# Fitting a helical minibinder to a TrmB-domain protein

A tryptophan, large and flat, sits on a loop at one end of the binding site on the Thermocladium transcription regulator TrmB N-terminal domain-containing protein. The rest of the site is mostly helical and rich in leucine, isoleucine and methionine. The binder is a 63-residue pair of helices. All structures here are predictions, and each verdict on binding comes from scoring them, not from measurement.

Target: MWVRNMSSPHPWVMMNIEELRRKWAILMPLLDDEELKLLNAVICNEGSTMYRLSRITGLAISSTYKKTSSLAQRGLVEIVRLGKFSACRTTIRGLLTCFARGCTDDGYILGRVASMLRSSHIDVDTRAELLVLLSTAADYCLGMGVNNVRQPRDLVLSIIGGVMEGRTMVNGSQKRLVLGIIRSIEKELLGAP

Starting binder: MTDKEFEKKNKAIIKKLLRKVKKYLDLSSDEDASEEEKQAAFIDIVITVIELILLNMEYERSQ

Here is the predicted structure of the unmutated complex.
């Protein structure tokens, strides 16, 4: 991954997380302070009842029910019935919104996203948001000034292009393009012949 | 984390990313591949990009 960095000319320049957050925040829902507090409480305390969330956040039980239901309606949490009780767990969209708003530790959030991606079926809306993540990472790499060589950026953009077009099949032209980029990366960055 | 450690780990993740993309390309050009297989391969690519982001965050925190 190539990132422009005035103090580090390494070919393996790290991504600027705050730039990624800023671009992402434009696309995510706005939350008021109580909603963000509640979302954070759900993320950090998976499976909590409304009563427990009320205690954790300090919100009145009626406000907790109202705001959790609002978050669920927007797909940021999931309310699950467990017999007599309702319990809350986060969604991938909720984790991504928390990342965009900086509601808790970024490493924890992104690790949780990766974990849930391995165990969850991904709906269309979540796919679109993951495309934004990939696109934002690619756009950031455009500012690196590294050009005309097959780069990890070009690989990411090629994947985004295929997914954005909604194709179930990659045509021969796209496949040759992506394989060419892969070979260039292997040669230039990984030392392959 | 040192610059040398970062470079080594970054190369390993990029190598993994290239393998995941190759698998996705193969499945996407295979008429017999299920949509579930194709989606799983796409998710593997996304997870690998997240791993790369997490590595960059770790390196940034160590500066």

Each mutant is made from, and compared with, the working design, the best so far. Edits always refer to the binder.

## Contacts along both helices

Q: What does Q39T, early in helix 2, do?

A: Predicted affinity is about level, and the edit is dropped. Binder Q39 only grazes target H121 and I122. The threonine mutant cannot be placed reliably, so its contacts are unknown.

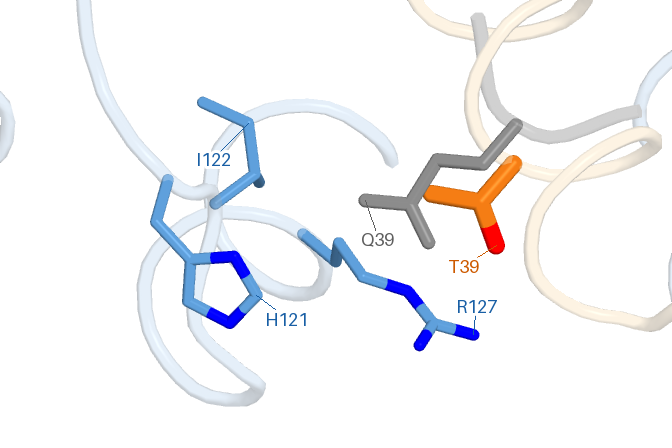
Q39T beside target H121, I122 and R127, with the old side chain gray, the new one orange and target residues blue. Each close-up shows one of several predicted models, with close polar atoms joined by dashes; the discussion ignores those that don't recur across predictions.

Q: How does K15P fare in helix 1?

A: The score hardly moves, and lysine stays. Binder K15 rests against target L190. Proline usually disrupts helices, and the mutant's pose is uncertain, so this is weak evidence of tolerance.

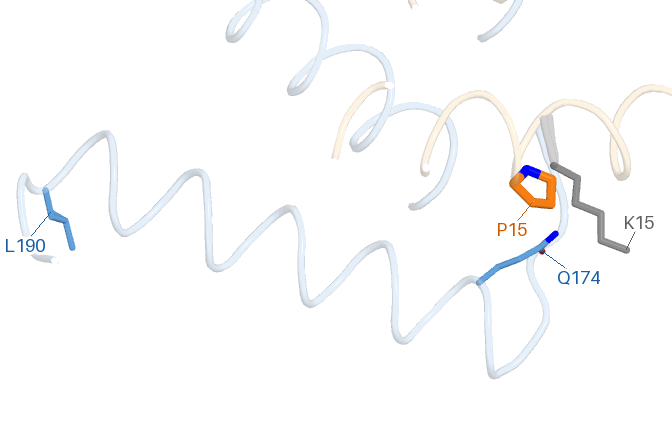
K15P with target Q174 and L190.

Q: What if D3E, in helix 1, is paired with Q39I?

A: There is no clear predicted change, and neither is kept. Binder position 3 shifts from brushing target H10 to brushing P9, and position 39 from target H121 and I122 to R127. Both remain peripheral, although binder F42 and I45 pick up leucine contacts.

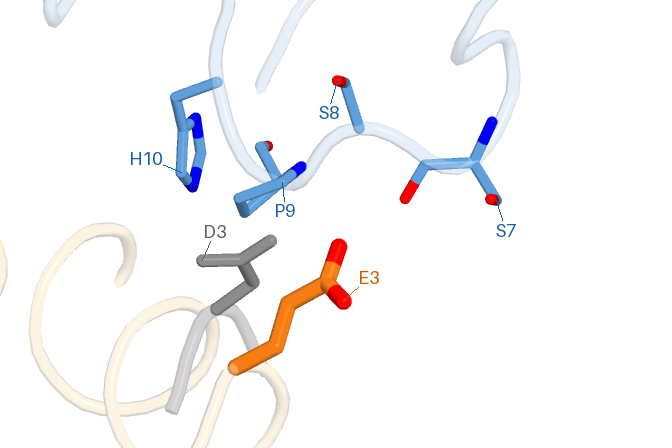
D3E near target S7, S8, P9 and H10.

Q: Does I53V in helix 2 make a difference?

A: Little by the score, so isoleucine remains. Binder I53 lies against target M15. Valine is one carbon smaller, but without a trustworthy pose its fit cannot be judged.

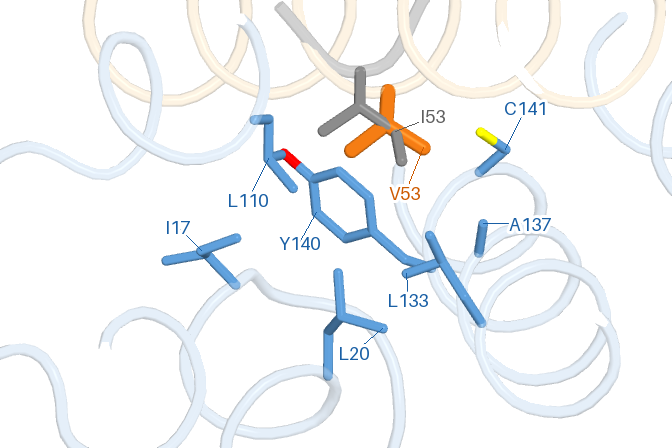
I53V among target I17, L20, L110, L133, A137, Y140 and C141.

Q: And N56I, one turn further along?

A: Predicted affinity is again flat, and the edit is set aside. Binder N56 touches target M15 and hydrogen-bonds to its backbone. Isoleucine's side chain cannot hydrogen-bond, and the mutant's placement is unresolved.

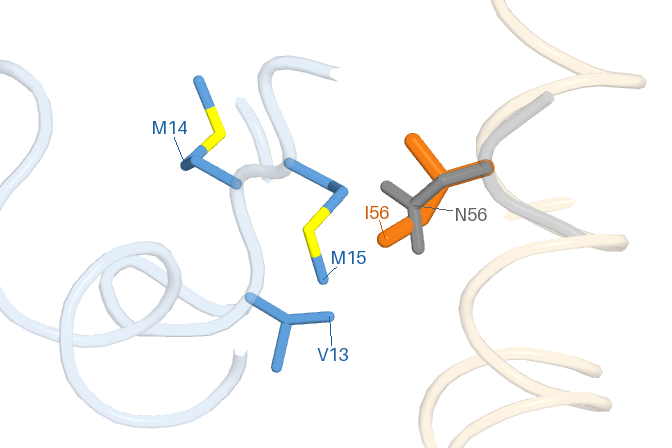
N56I beside target V13, M14 and M15.

Q: What comes of S28A in helix 1 together with F42L in helix 2?

A: The pair is predicted to stabilize the complex, and both enter the working design. Binder A28 keeps serine's packing and backbone hydrogen bond with target V170. Binder F42 lay against target L134 and V163, whereas leucine just reaches L131 and M164. Alanine favors helices, which might help, but the contacts do not explain the gain and neither edit can claim it alone.

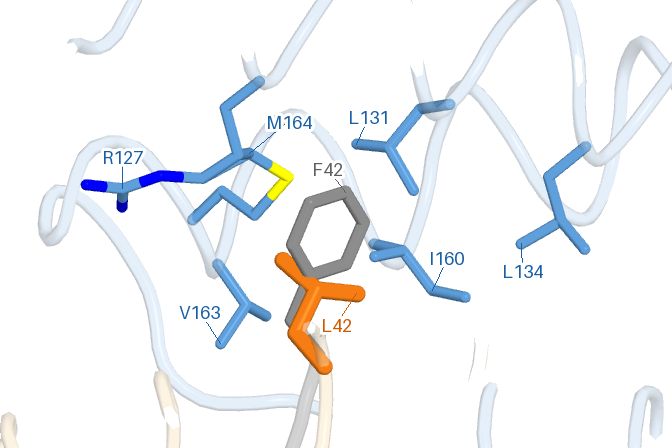
F42L among target R127, L131, L134, I160, V163 and M164.

## Around the target's N-terminal loop

Q: How does E60T, near the end of helix 2, compare?

A: It scores about the same and is not adopted. A faint touch on target M15 becomes a faint touch on V13, suggesting little depends on this side chain here.

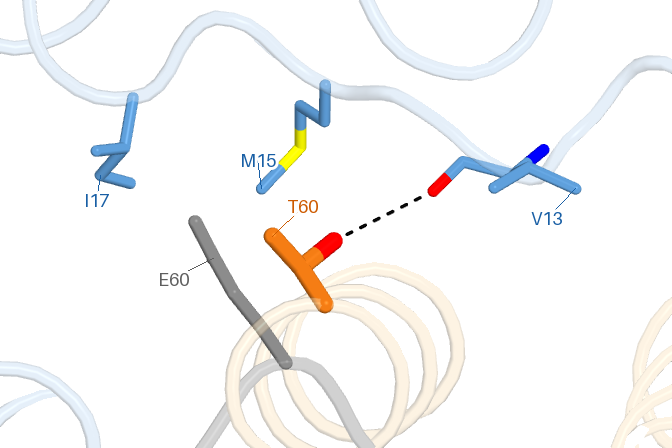
E60T near target V13, M15 and I17.

Q: What does N56H do in helix 2?

A: Predicted affinity rises sharply, and histidine is carried forward. In the working design, binder N56 only skims target M14 and M15. Histidine packs against both and against target Y140, and hydrogen-bonds to the M15 backbone. Binder N10 also gains a hydrogen bond to target Y140. A flat ring with polar nitrogens plausibly supplies both packing and bonding, a combination isoleucine lacks.

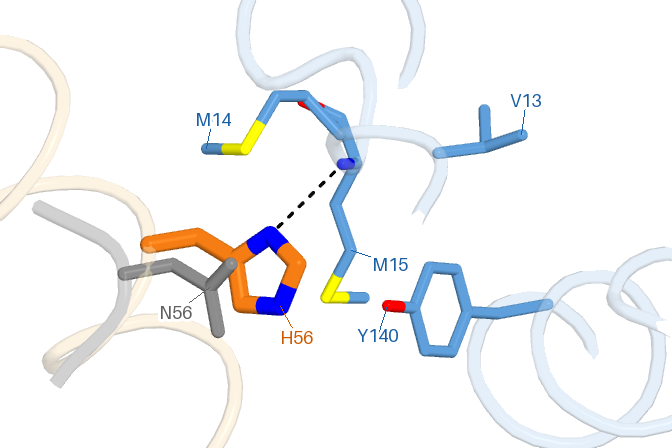
N56H with target V13, M14, M15 and Y140.

Q: What about D30P in the binder's loop, combined with Y59H in helix 2?

A: The result is a large predicted loss, and both are discarded. Binder D30 grazed target M169 and binder Y59 leaned on target M14, but neither replacement holds a contact. Binder F6, E7 and N10 lose their links to target M14, W12 and Y140. A stiffer loop or the smaller ring could be responsible.

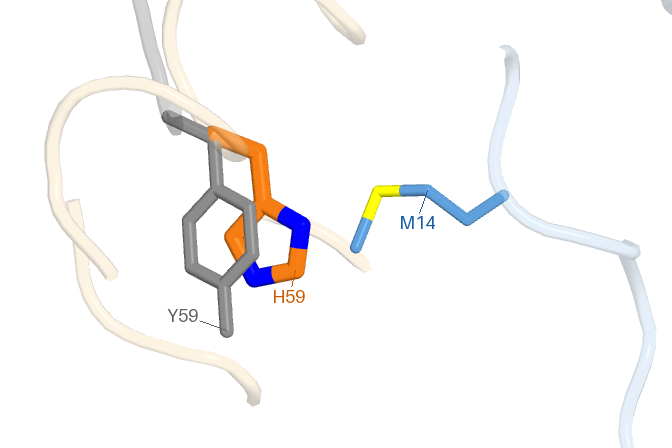
Y59H beside target M14.

Q: Does I14V in helix 1 matter?

A: The prediction is essentially unchanged, so isoleucine stays. Valine settles against target W12 and L190, which binder I14 only brushed. Elsewhere, contacts form with target P9 and H10 while a salt bridge from binder R61 to target D105 disappears, so the changes may cancel.

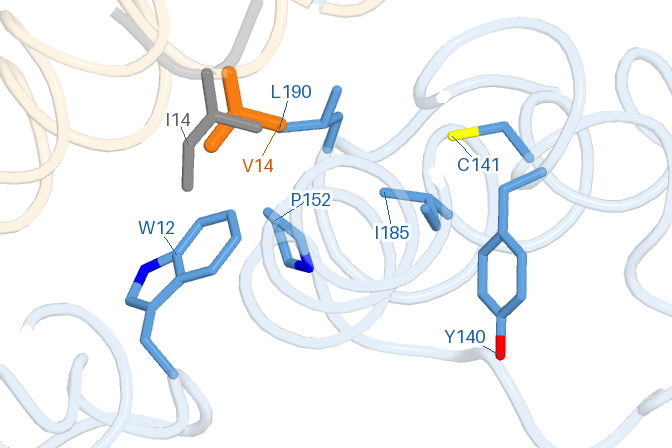
I14V among target W12, Y140, C141, P152, I185 and L190.

## The helical face and its edges

Q: What follows from K22Q in helix 1?

A: It is predicted to destabilize the complex severely and is rejected. Binder K22 lies along target I182 and forms a salt bridge with E186. Glutamine loses both and meets target L179 instead. Lysine probably suits this spot because it pairs a greasy stem with a positive tip.

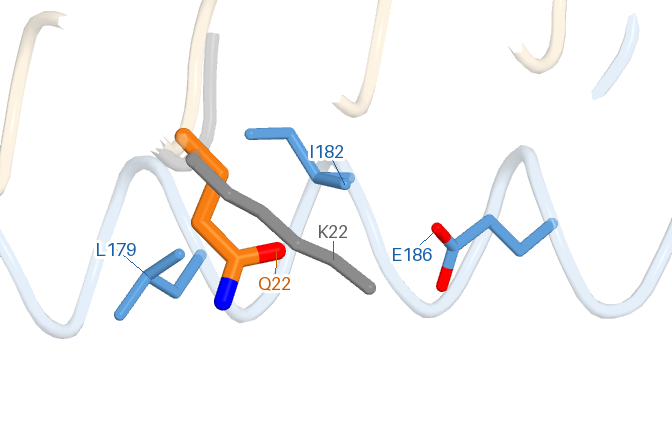
K22Q with target L179, I182 and E186.

Q: How does V46I fare in the middle of helix 2?

A: This mutant is inferior by the score, so valine is retained. Binder V46 sits against target L117 and L134, while isoleucine contacts L130 instead. Binder Y24 also loses target V163. The extra carbon may crowd an already snug fit.

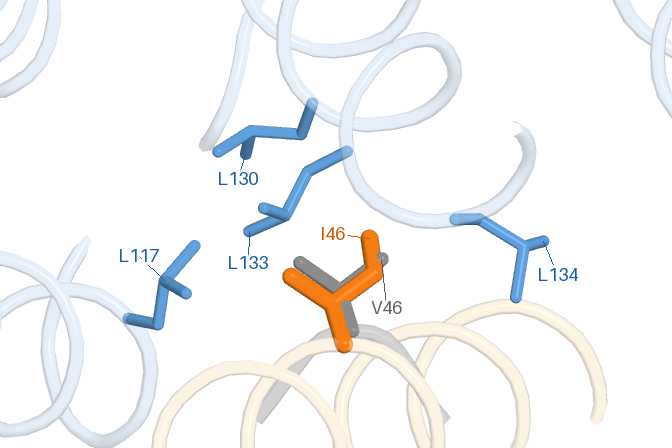
V46I among target L117, L130, L133 and L134.

Q: What does F6R do near the start of helix 1?

A: Predicted affinity falls, and phenylalanine stays. Binder F6 packs against target W12 and M14, whereas arginine finds no lasting partner. Binder E7 loses target W12, and binder N10 its hydrogen bond to target Y140. This patch seems to prefer a nonpolar ring to a flexible, charged chain.

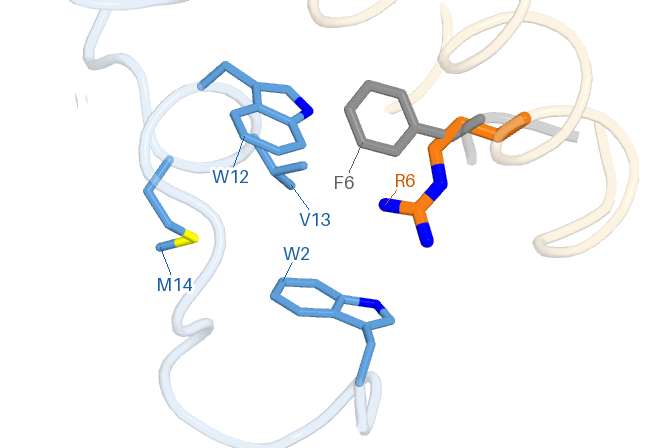
F6R near target W2, W12, V13 and M14.

Q: What happens with I43V in helix 2?

A: It brings a predicted gain and joins the working design. Valine keeps isoleucine's contacts with target L117 and I122. Meanwhile binder L42 reaches target I122, and binder I53 reaches target I17. The smaller side chain may let the helix seat better.

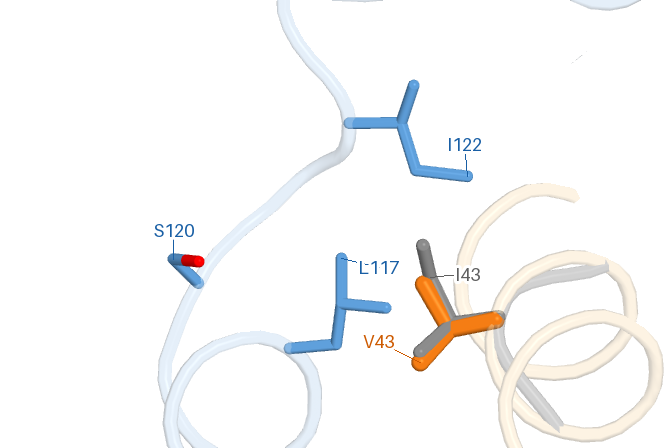
I43V beside target L117, S120 and I122.

Q: How does K15R in helix 1 compare?

A: It is far inferior by the score and is not kept. Arginine preserves lysine's packing on target L190 and adds a hydrogen bond to its backbone, so local contacts do not explain the drop. Farther off, some contacts form, but binder L42 loses target I122 and M164, and binder I53 loses target I17. The whole binder may have shifted.

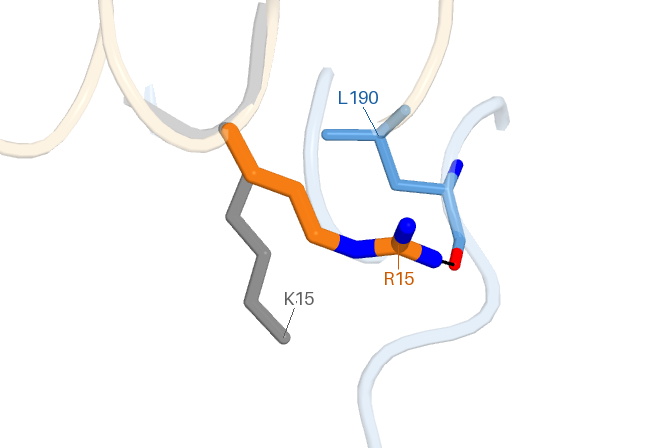
K15R beside target L190.

Q: What about F6Y, which adds a hydroxyl in helix 1?

A: Predicted affinity falls steeply, and the edit is dropped. Binder F6 rested on target M14, but tyrosine makes no stable contact. Binder E7 and N10 let go of target W12, and the hydrogen bond to target Y140 vanishes. As with arginine, a longer, more polar side chain apparently unsettles this end.

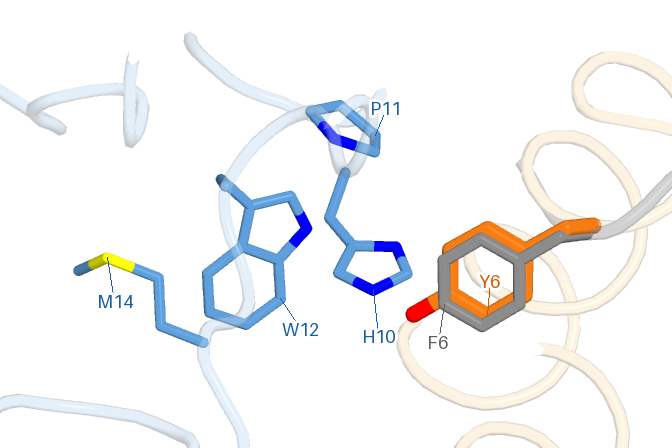
F6Y near target H10, P11, W12 and M14.

Q: What does L42F, restoring the original helix 2 residue, do?

A: The mutant is superior by the score and becomes the working design. Leucine touched target I122 and M164, while the ring spreads across R127, L130, L131, I160 and M164. Binder Y24 gains target I160 and M164 too. Phenylalanine likely fills this hydrophobic pocket better. That hints that S28A drove the earlier paired gain, though the surrounding sequence has since changed.

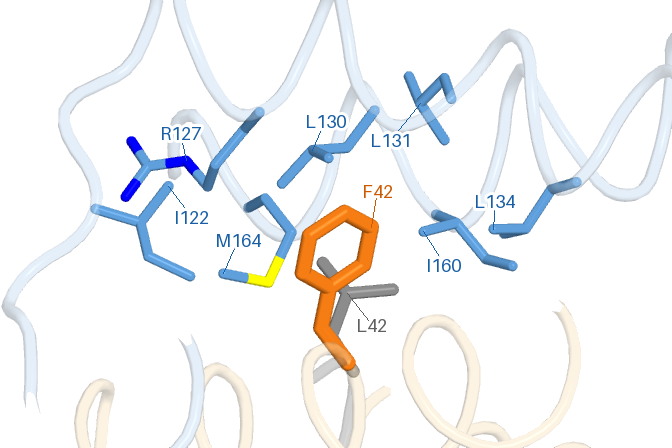
L42F among target I122, R127, L130, L131, L134, I160 and M164.

Q: How do F6I and Y24D fare together in helix 1?

A: They are predicted to destabilize the complex greatly, and neither is kept. Binder F6 covered target W12 and M14, and binder Y24 covered target I160, V163 and M164. The mutant has no dependable pose. Removing both rings and putting a charge by a greasy patch could be costly, but the effects cannot be separated.

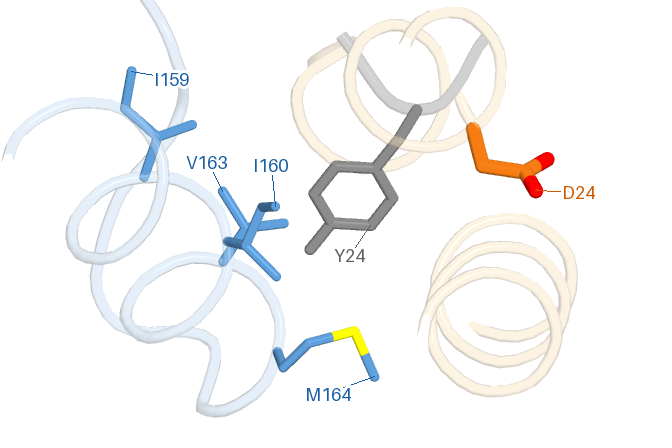
Y24D, laid onto the earlier design's pose, with target I159, I160, V163 and M164.

## The whole interface

The best design carries S28A, I43V and N56H, with F42 restored. It is far superior to the start by the score, and its interface is predicted with confidence.

Final binder: MTDKEFEKKNKAIIKKLLRKVKKYLDLASDEDASEEEKQAAFVDIVITVIELILLHMEYERSQ

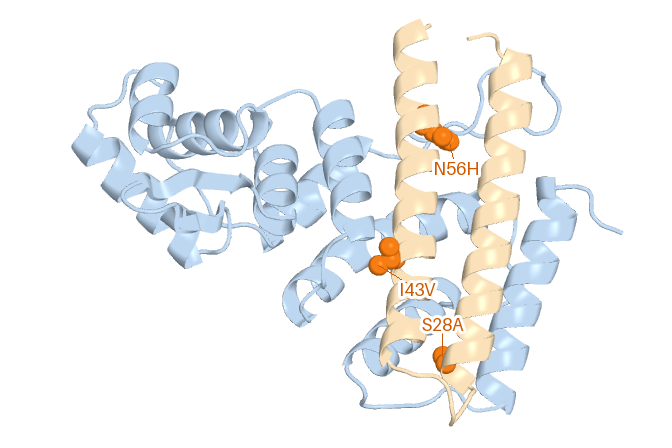
The final complex, target pale blue and binder pale orange, with side chains that differ from the start as orange spheres.

What does this target want? The predictions favor a hydrophobic core with closely matched sizes: phenylalanine at binder 42 against target L130, L131 and M164, and valines at binder 43 and 46 against target L117. Binder L18, L25, I50 and I53 extend that face, and Y24 and A28 lie against target V163, though none is shown to be essential alone.

At the target's N-terminal loop, they favor histidine at binder 56, packing on target M14, M15 and Y140, and phenylalanine at binder 6 against target W12 and M14. On helix 1, they favor lysine at binder 22, paired with target E186, and lysine over arginine at binder 15.

They argue against extra bulk at binder 43 or 46, arginine or tyrosine at 6, and losing the charge at 22. D30P with Y59H and F6I with Y24D are disfavored as pairs. Even a conservative swap can bring a large predicted loss.